The target was the HTH lysR-type domain-containing protein from Lactococcus.

Target sequence: MFALLETFIAVFETKSFTRAASQCFISQPTATVRIKKLEEELKVQLFSRGQHQEVIPTESAHLLYPKALKTLNDWNELQFSFKKSDA

Starting nanobody, numbered sequentially along the chain: QVQLVESGGGSVQAGGSLRLSCAASGNTSSLERMGWFRQGPGKEREGVASIRTRIGITYYTDSVKGRFTISQDNAKNTIYLQMNSLKPEDTAMYFCAGTTNKAGLDVYGRGVDYWGRGTQVTVSS

Every structure and binding effect described here was computed rather than measured.

The first step, R52Q+Y108E, lowered predicted affinity. The binder's R52, in CDR2, had formed a salt bridge with target E13, and Y108, in CDR3, had rested against target S22. Neither replacement kept a steady contact, so either loss could have been responsible. The starting design remained the parent sequence, the best so far and the basis for the next mutation.

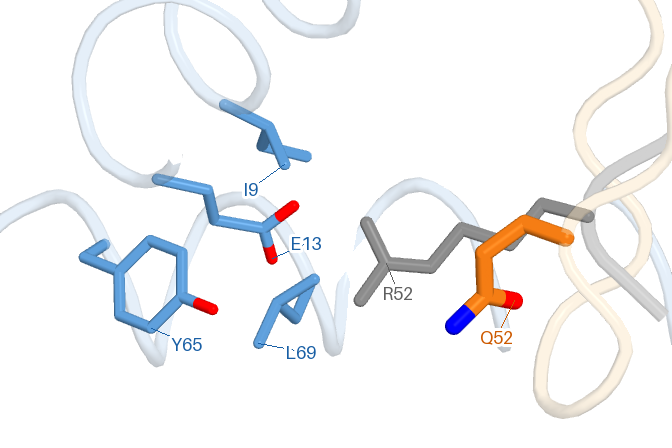
R52Q near target I9, E13, Y65 and L69, with the old side chain in gray, the new one in orange and target residues in blue. Throughout, dashed lines are the polar contacts of just the one model drawn; the description keeps to bonds found in a majority of the models.

With G104T, predicted affinity fell sharply. The backbone of this CDR3 glycine had hydrogen-bonded to target Q23, and the mutant could not be placed on the target with confidence. A branched threonine may lack the room or backbone freedom to sit where glycine did.

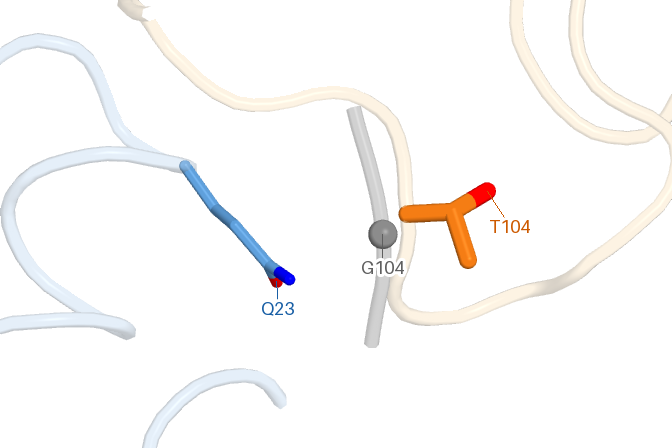
G104T beside target Q23.

V107P+Y108N scored far below the parent sequence. V107 had touched target S22 and F25 and shared a main-chain hydrogen bond with S22, which Y108 also contacted. No reliable binding geometry emerged for the mutant. Proline has no amide hydrogen and restricts the backbone, which could have disrupted that pairing, though its effect could not be separated from that of Y108N.

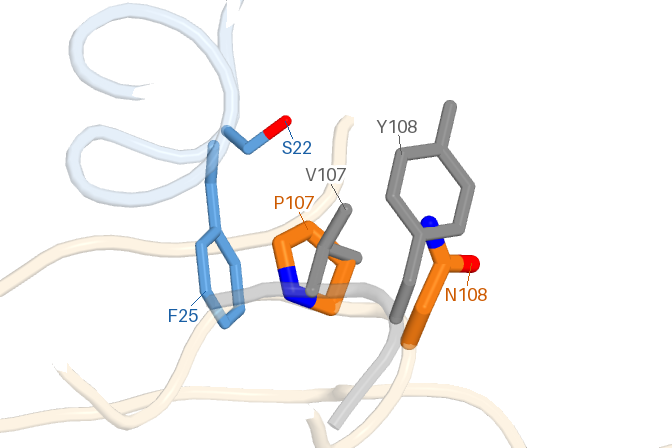
V107P+Y108N with target S22 and F25.

G104H+Y108L was predicted to destabilize the complex severely. It altered the residues contacting target Q23 and S22, respectively, and left the nanobody's placement uncertain. The result fitted the idea that position 104 has little room for a side chain, although removing the tyrosine may have contributed.

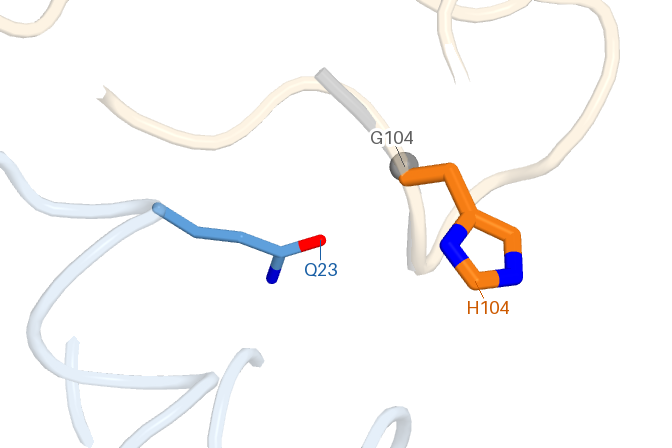
G104H next to target Q23.

I55N+I57Y, both in CDR2, brought a large decrease in predicted affinity. N55 kept the contact with target L72 and the backbone hydrogen bond to N76 but lost N73. Y57 stayed against target E6 while trading L72 for F2 and A3. Target E6 also gained a salt bridge from binder R52 and a hydrogen bond from binder Y59. These extra polar contacts apparently could not make up for the fit of the nonpolar isoleucines.

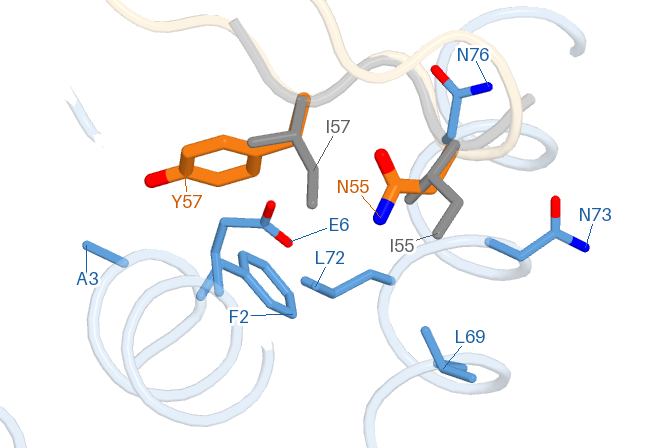
I55N+I57Y among target F2, A3, E6, L69, L72, N73 and N76.

D106P was predicted to diminish binding greatly. The CDR3 aspartate had lain against target S22 and Q23, whereas the proline variant had no dependable position on the target. The loop may have needed the aspartate to hold its shape.

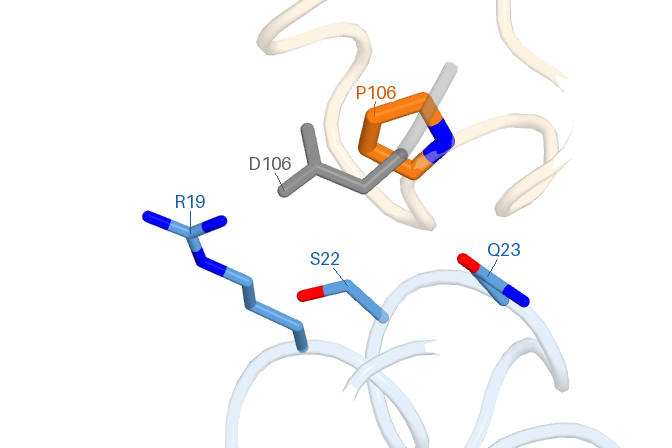
D106P with target R19, S22 and Q23.

D106T also scored far below the parent sequence. Again, a defined fit against target S22 and Q23 gave way to an uncertain complex. Proline's rigid ring therefore seemed an incomplete explanation, and aspartate's own shape or charge probably mattered.

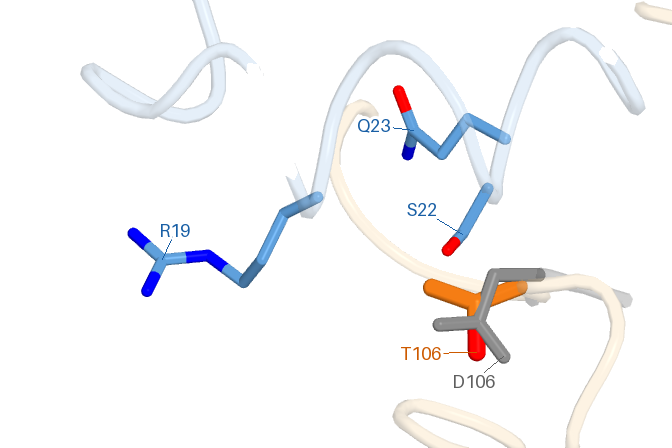
D106T with target R19, S22 and Q23.

After I57R, predicted affinity fell steeply. Isoleucine had touched both E6 and L72 on the target. Arginine stayed against E6 and added a salt bridge to it but, like the earlier tyrosine, gave up L72. This suggested that the hydrophobic contact was worth more than an ion pair, whose partners must shed water to meet.

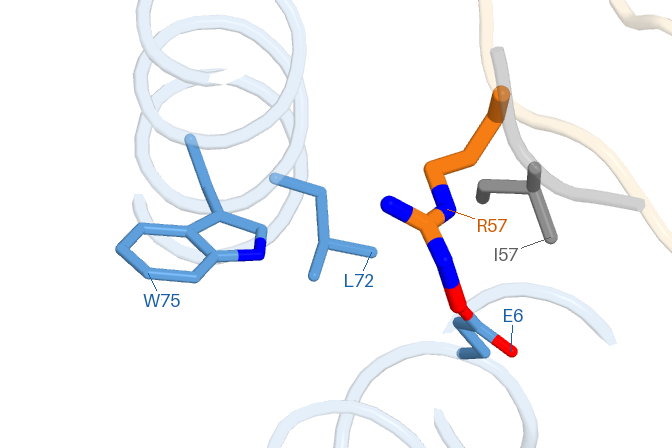
I57R near target E6, L72 and W75.

G56S, in CDR2, decreased predicted affinity. Glycine and serine both only grazed target N76, so the contacts did not explain the difference.

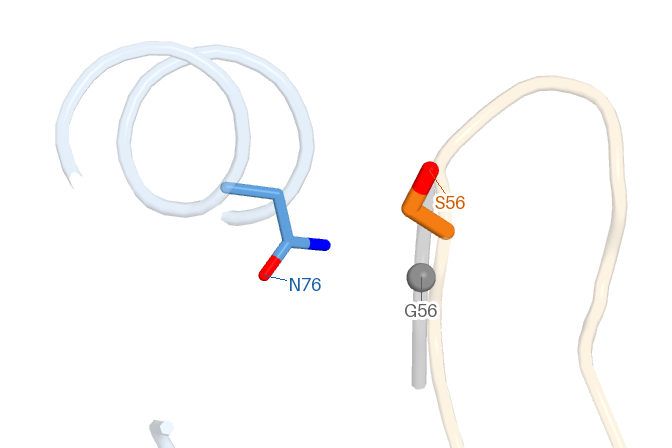
G56S beside target N76.

R52I+G104D was predicted to destabilize the complex greatly. It replaced both the arginine that paired with target E13 and the glycine whose backbone bonded to target Q23, and the mutant's position could not be resolved. Isoleucine cannot form a salt bridge, and aspartate adds bulk and charge where there had been no side chain, so either mutation could have done the damage. The starting design was still the parent sequence.

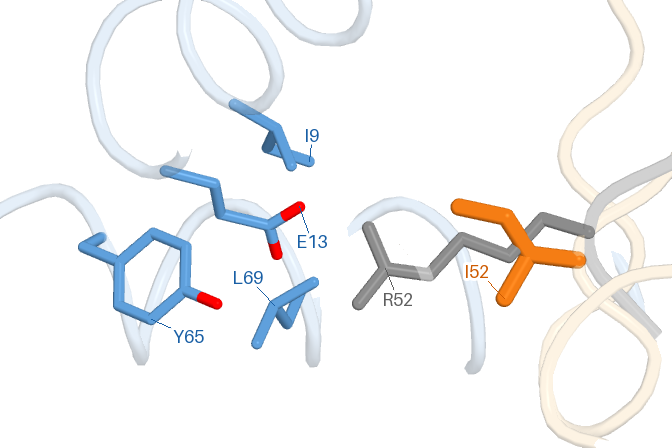
R52I near target I9, E13, Y65 and L69.

R54V+Y59H raised predicted affinity. In CDR2, R54 had only brushed target N73, whereas V54 made a backbone hydrogen bond to target N76. H59 preserved tyrosine's packing against target C24 and F25 and added a hydrogen bond to the C24 backbone. Histidine's compact, polar ring plausibly suited a patch of target offering both an aromatic side chain and an accessible main chain. Neither mutation was tried alone, so the credit belonged to the pair, and both entered the parent sequence.

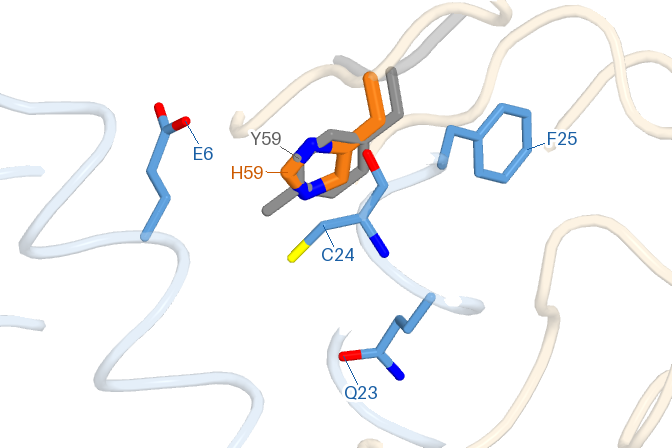
Y59H with target E6, Q23, C24 and F25.

K102D scored far below this new parent sequence. The CDR3 lysine had rested against target E13. Aspartate kept the backbone hydrogen bond to target Q23 but put a negative charge next to that glutamate, making repulsion the likely cause. Elsewhere, binder V54 lost its hydrogen bond to target N76, and binder I55 and A103 came away from target L72 and T14, respectively.

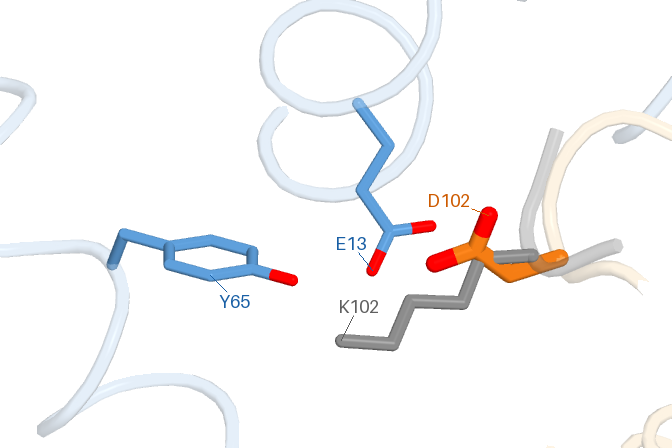
K102D near target E13 and Y65.

Predicted affinity fell heavily with R52W. Tryptophan leaned on target I9 in place of arginine's salt bridge to target E13. The binder also lost the H59 hydrogen bond to target C24, along with the packing of R33 on target Q23 and of A103 on target T14. A bulky, neutral ring seemed a poor substitute for a positive charge here, and it may have pushed nearby contacts apart.

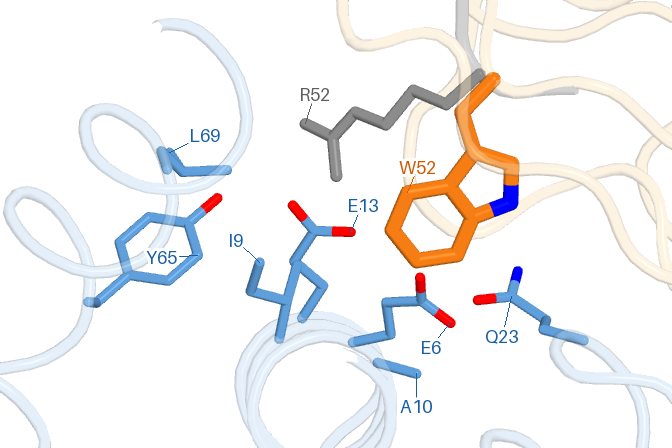
R52W among target E6, I9, A10, E13, Q23, Y65 and L69.

A103G+D106N, both in CDR3, was predicted to diminish binding sharply. G103 retained the backbone hydrogen bond to target Q23 but, without alanine's methyl group, no longer reached target T14. N106 stayed against target S22 while losing Q23, and binder I55 parted from target L72. The missing methyl, a floppier loop or the removal of aspartate's charge could each have contributed.

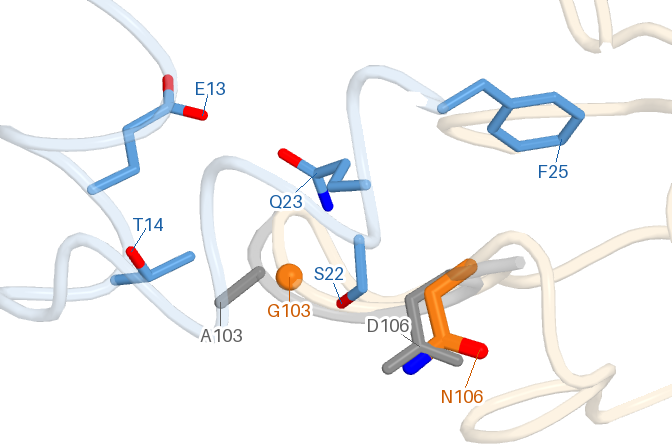
A103G+D106N with target E13, T14, S22, Q23 and F25.

With A103V, predicted affinity rose. Alanine had touched target T14 and made a backbone hydrogen bond to target Q23; valine gave up that bond but packed against both E13 and T14. Binder R33 and K102 also lost their hydrogen bonds to Q23, and I55 lost its contact with target L72. The larger nonpolar side chain apparently filled the space well enough to outweigh those losses. A103V joined R54V and Y59H in the parent sequence.

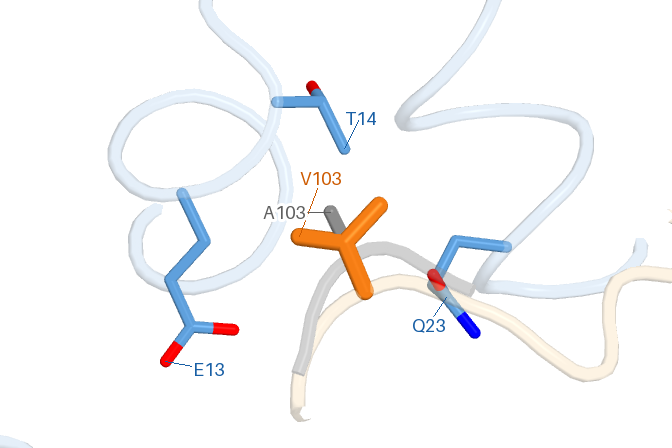
A103V beside target E13, T14 and Q23.

R52Q, this time on its own, scored below the parent sequence. The salt bridge to target E13 disappeared, and glutamine found no lasting contact to replace it. Since glutamine is fairly long and polar but neutral, the result pointed to arginine's charge and reach as the useful features, in keeping with the other replacements at this position.

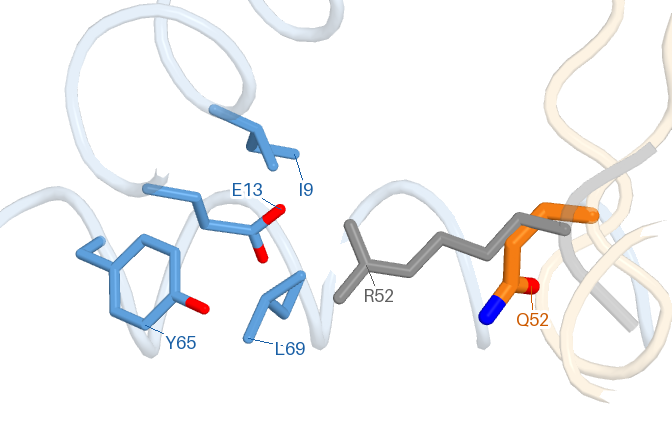
R52Q near target I9, E13, Y65 and L69.

R33G caused a large fall in predicted affinity. This CDR1 arginine had formed its own salt bridge with target E13 and lain against target Q23, while glycine held on to neither. Binder V103 and D106 gained packing against Q23, but G104 lost its backbone hydrogen bond to it. Target E13 appeared to be best served by having both arginines as partners.

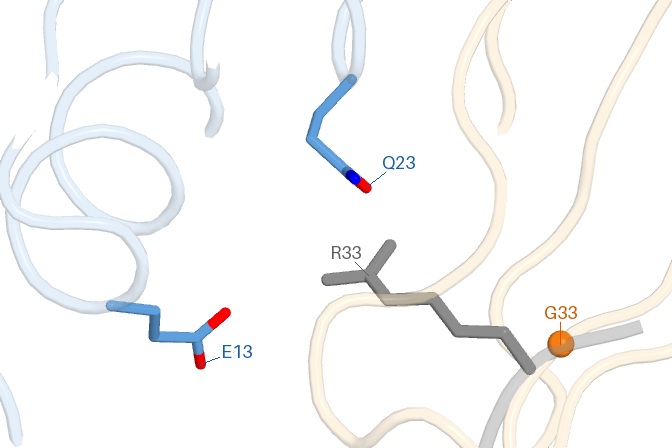
R33G with target E13 and Q23.

The best design overall was R54V+Y59H+A103V, which scored far above the starting nanobody and had a confidently predicted interface.

Final sequence: QVQLVESGGGSVQAGGSLRLSCAASGNTSSLERMGWFRQGPGKEREGVASIRTVIGITHYTDSVKGRFTISQDNAKNTIYLQMNSLKPEDTAMYFCAGTTNKVGLDVYGRGVDYWGRGTQVTVSS

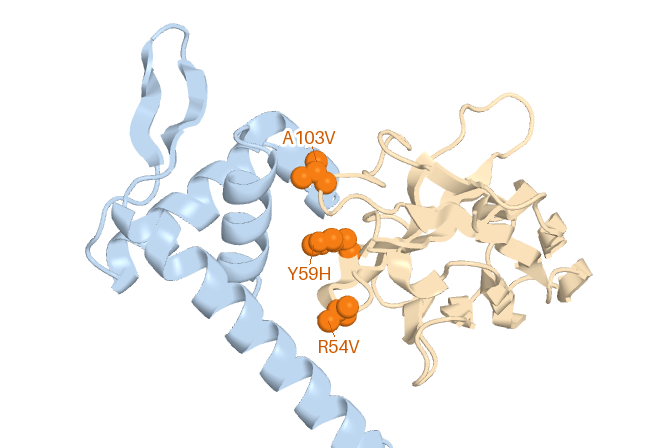
The whole final complex, with the target in pale blue, the binder in pale orange and the side chains of R54V+Y59H+A103V as orange spheres.

The predictions favored a binder that surrounded target E13 with positive side chains: arginines at positions 33 and 52 for salt bridges, and lysine at 102 alongside them. Next to this cluster, valine suited position 103 better than alanine, covering target E13 and T14. Along target S22 to F25, the favored CDR3 kept glycine at 104, aspartate at 106 and valine at 107, with the backbones of 104 and 107 supplying hydrogen bonds. Binder V107 and Y108 were changed only in paired mutations, so their individual importance stayed uncertain. In CDR2, the predictions preferred isoleucine at 57 against target L72, glycine at 56, and the combination of valine at 54 and histidine at 59, bonding to target N76 and C24.

The changes to avoid were removing either arginine from target E13, placing an acid beside it, adding a side chain at binder position 104, and putting proline into the CDR3 stretch that met target S22. Trading the nonpolar fit at position 57 for extra polar contacts also fared badly: on this target, a new salt bridge or hydrogen bond was no guarantee of higher predicted affinity.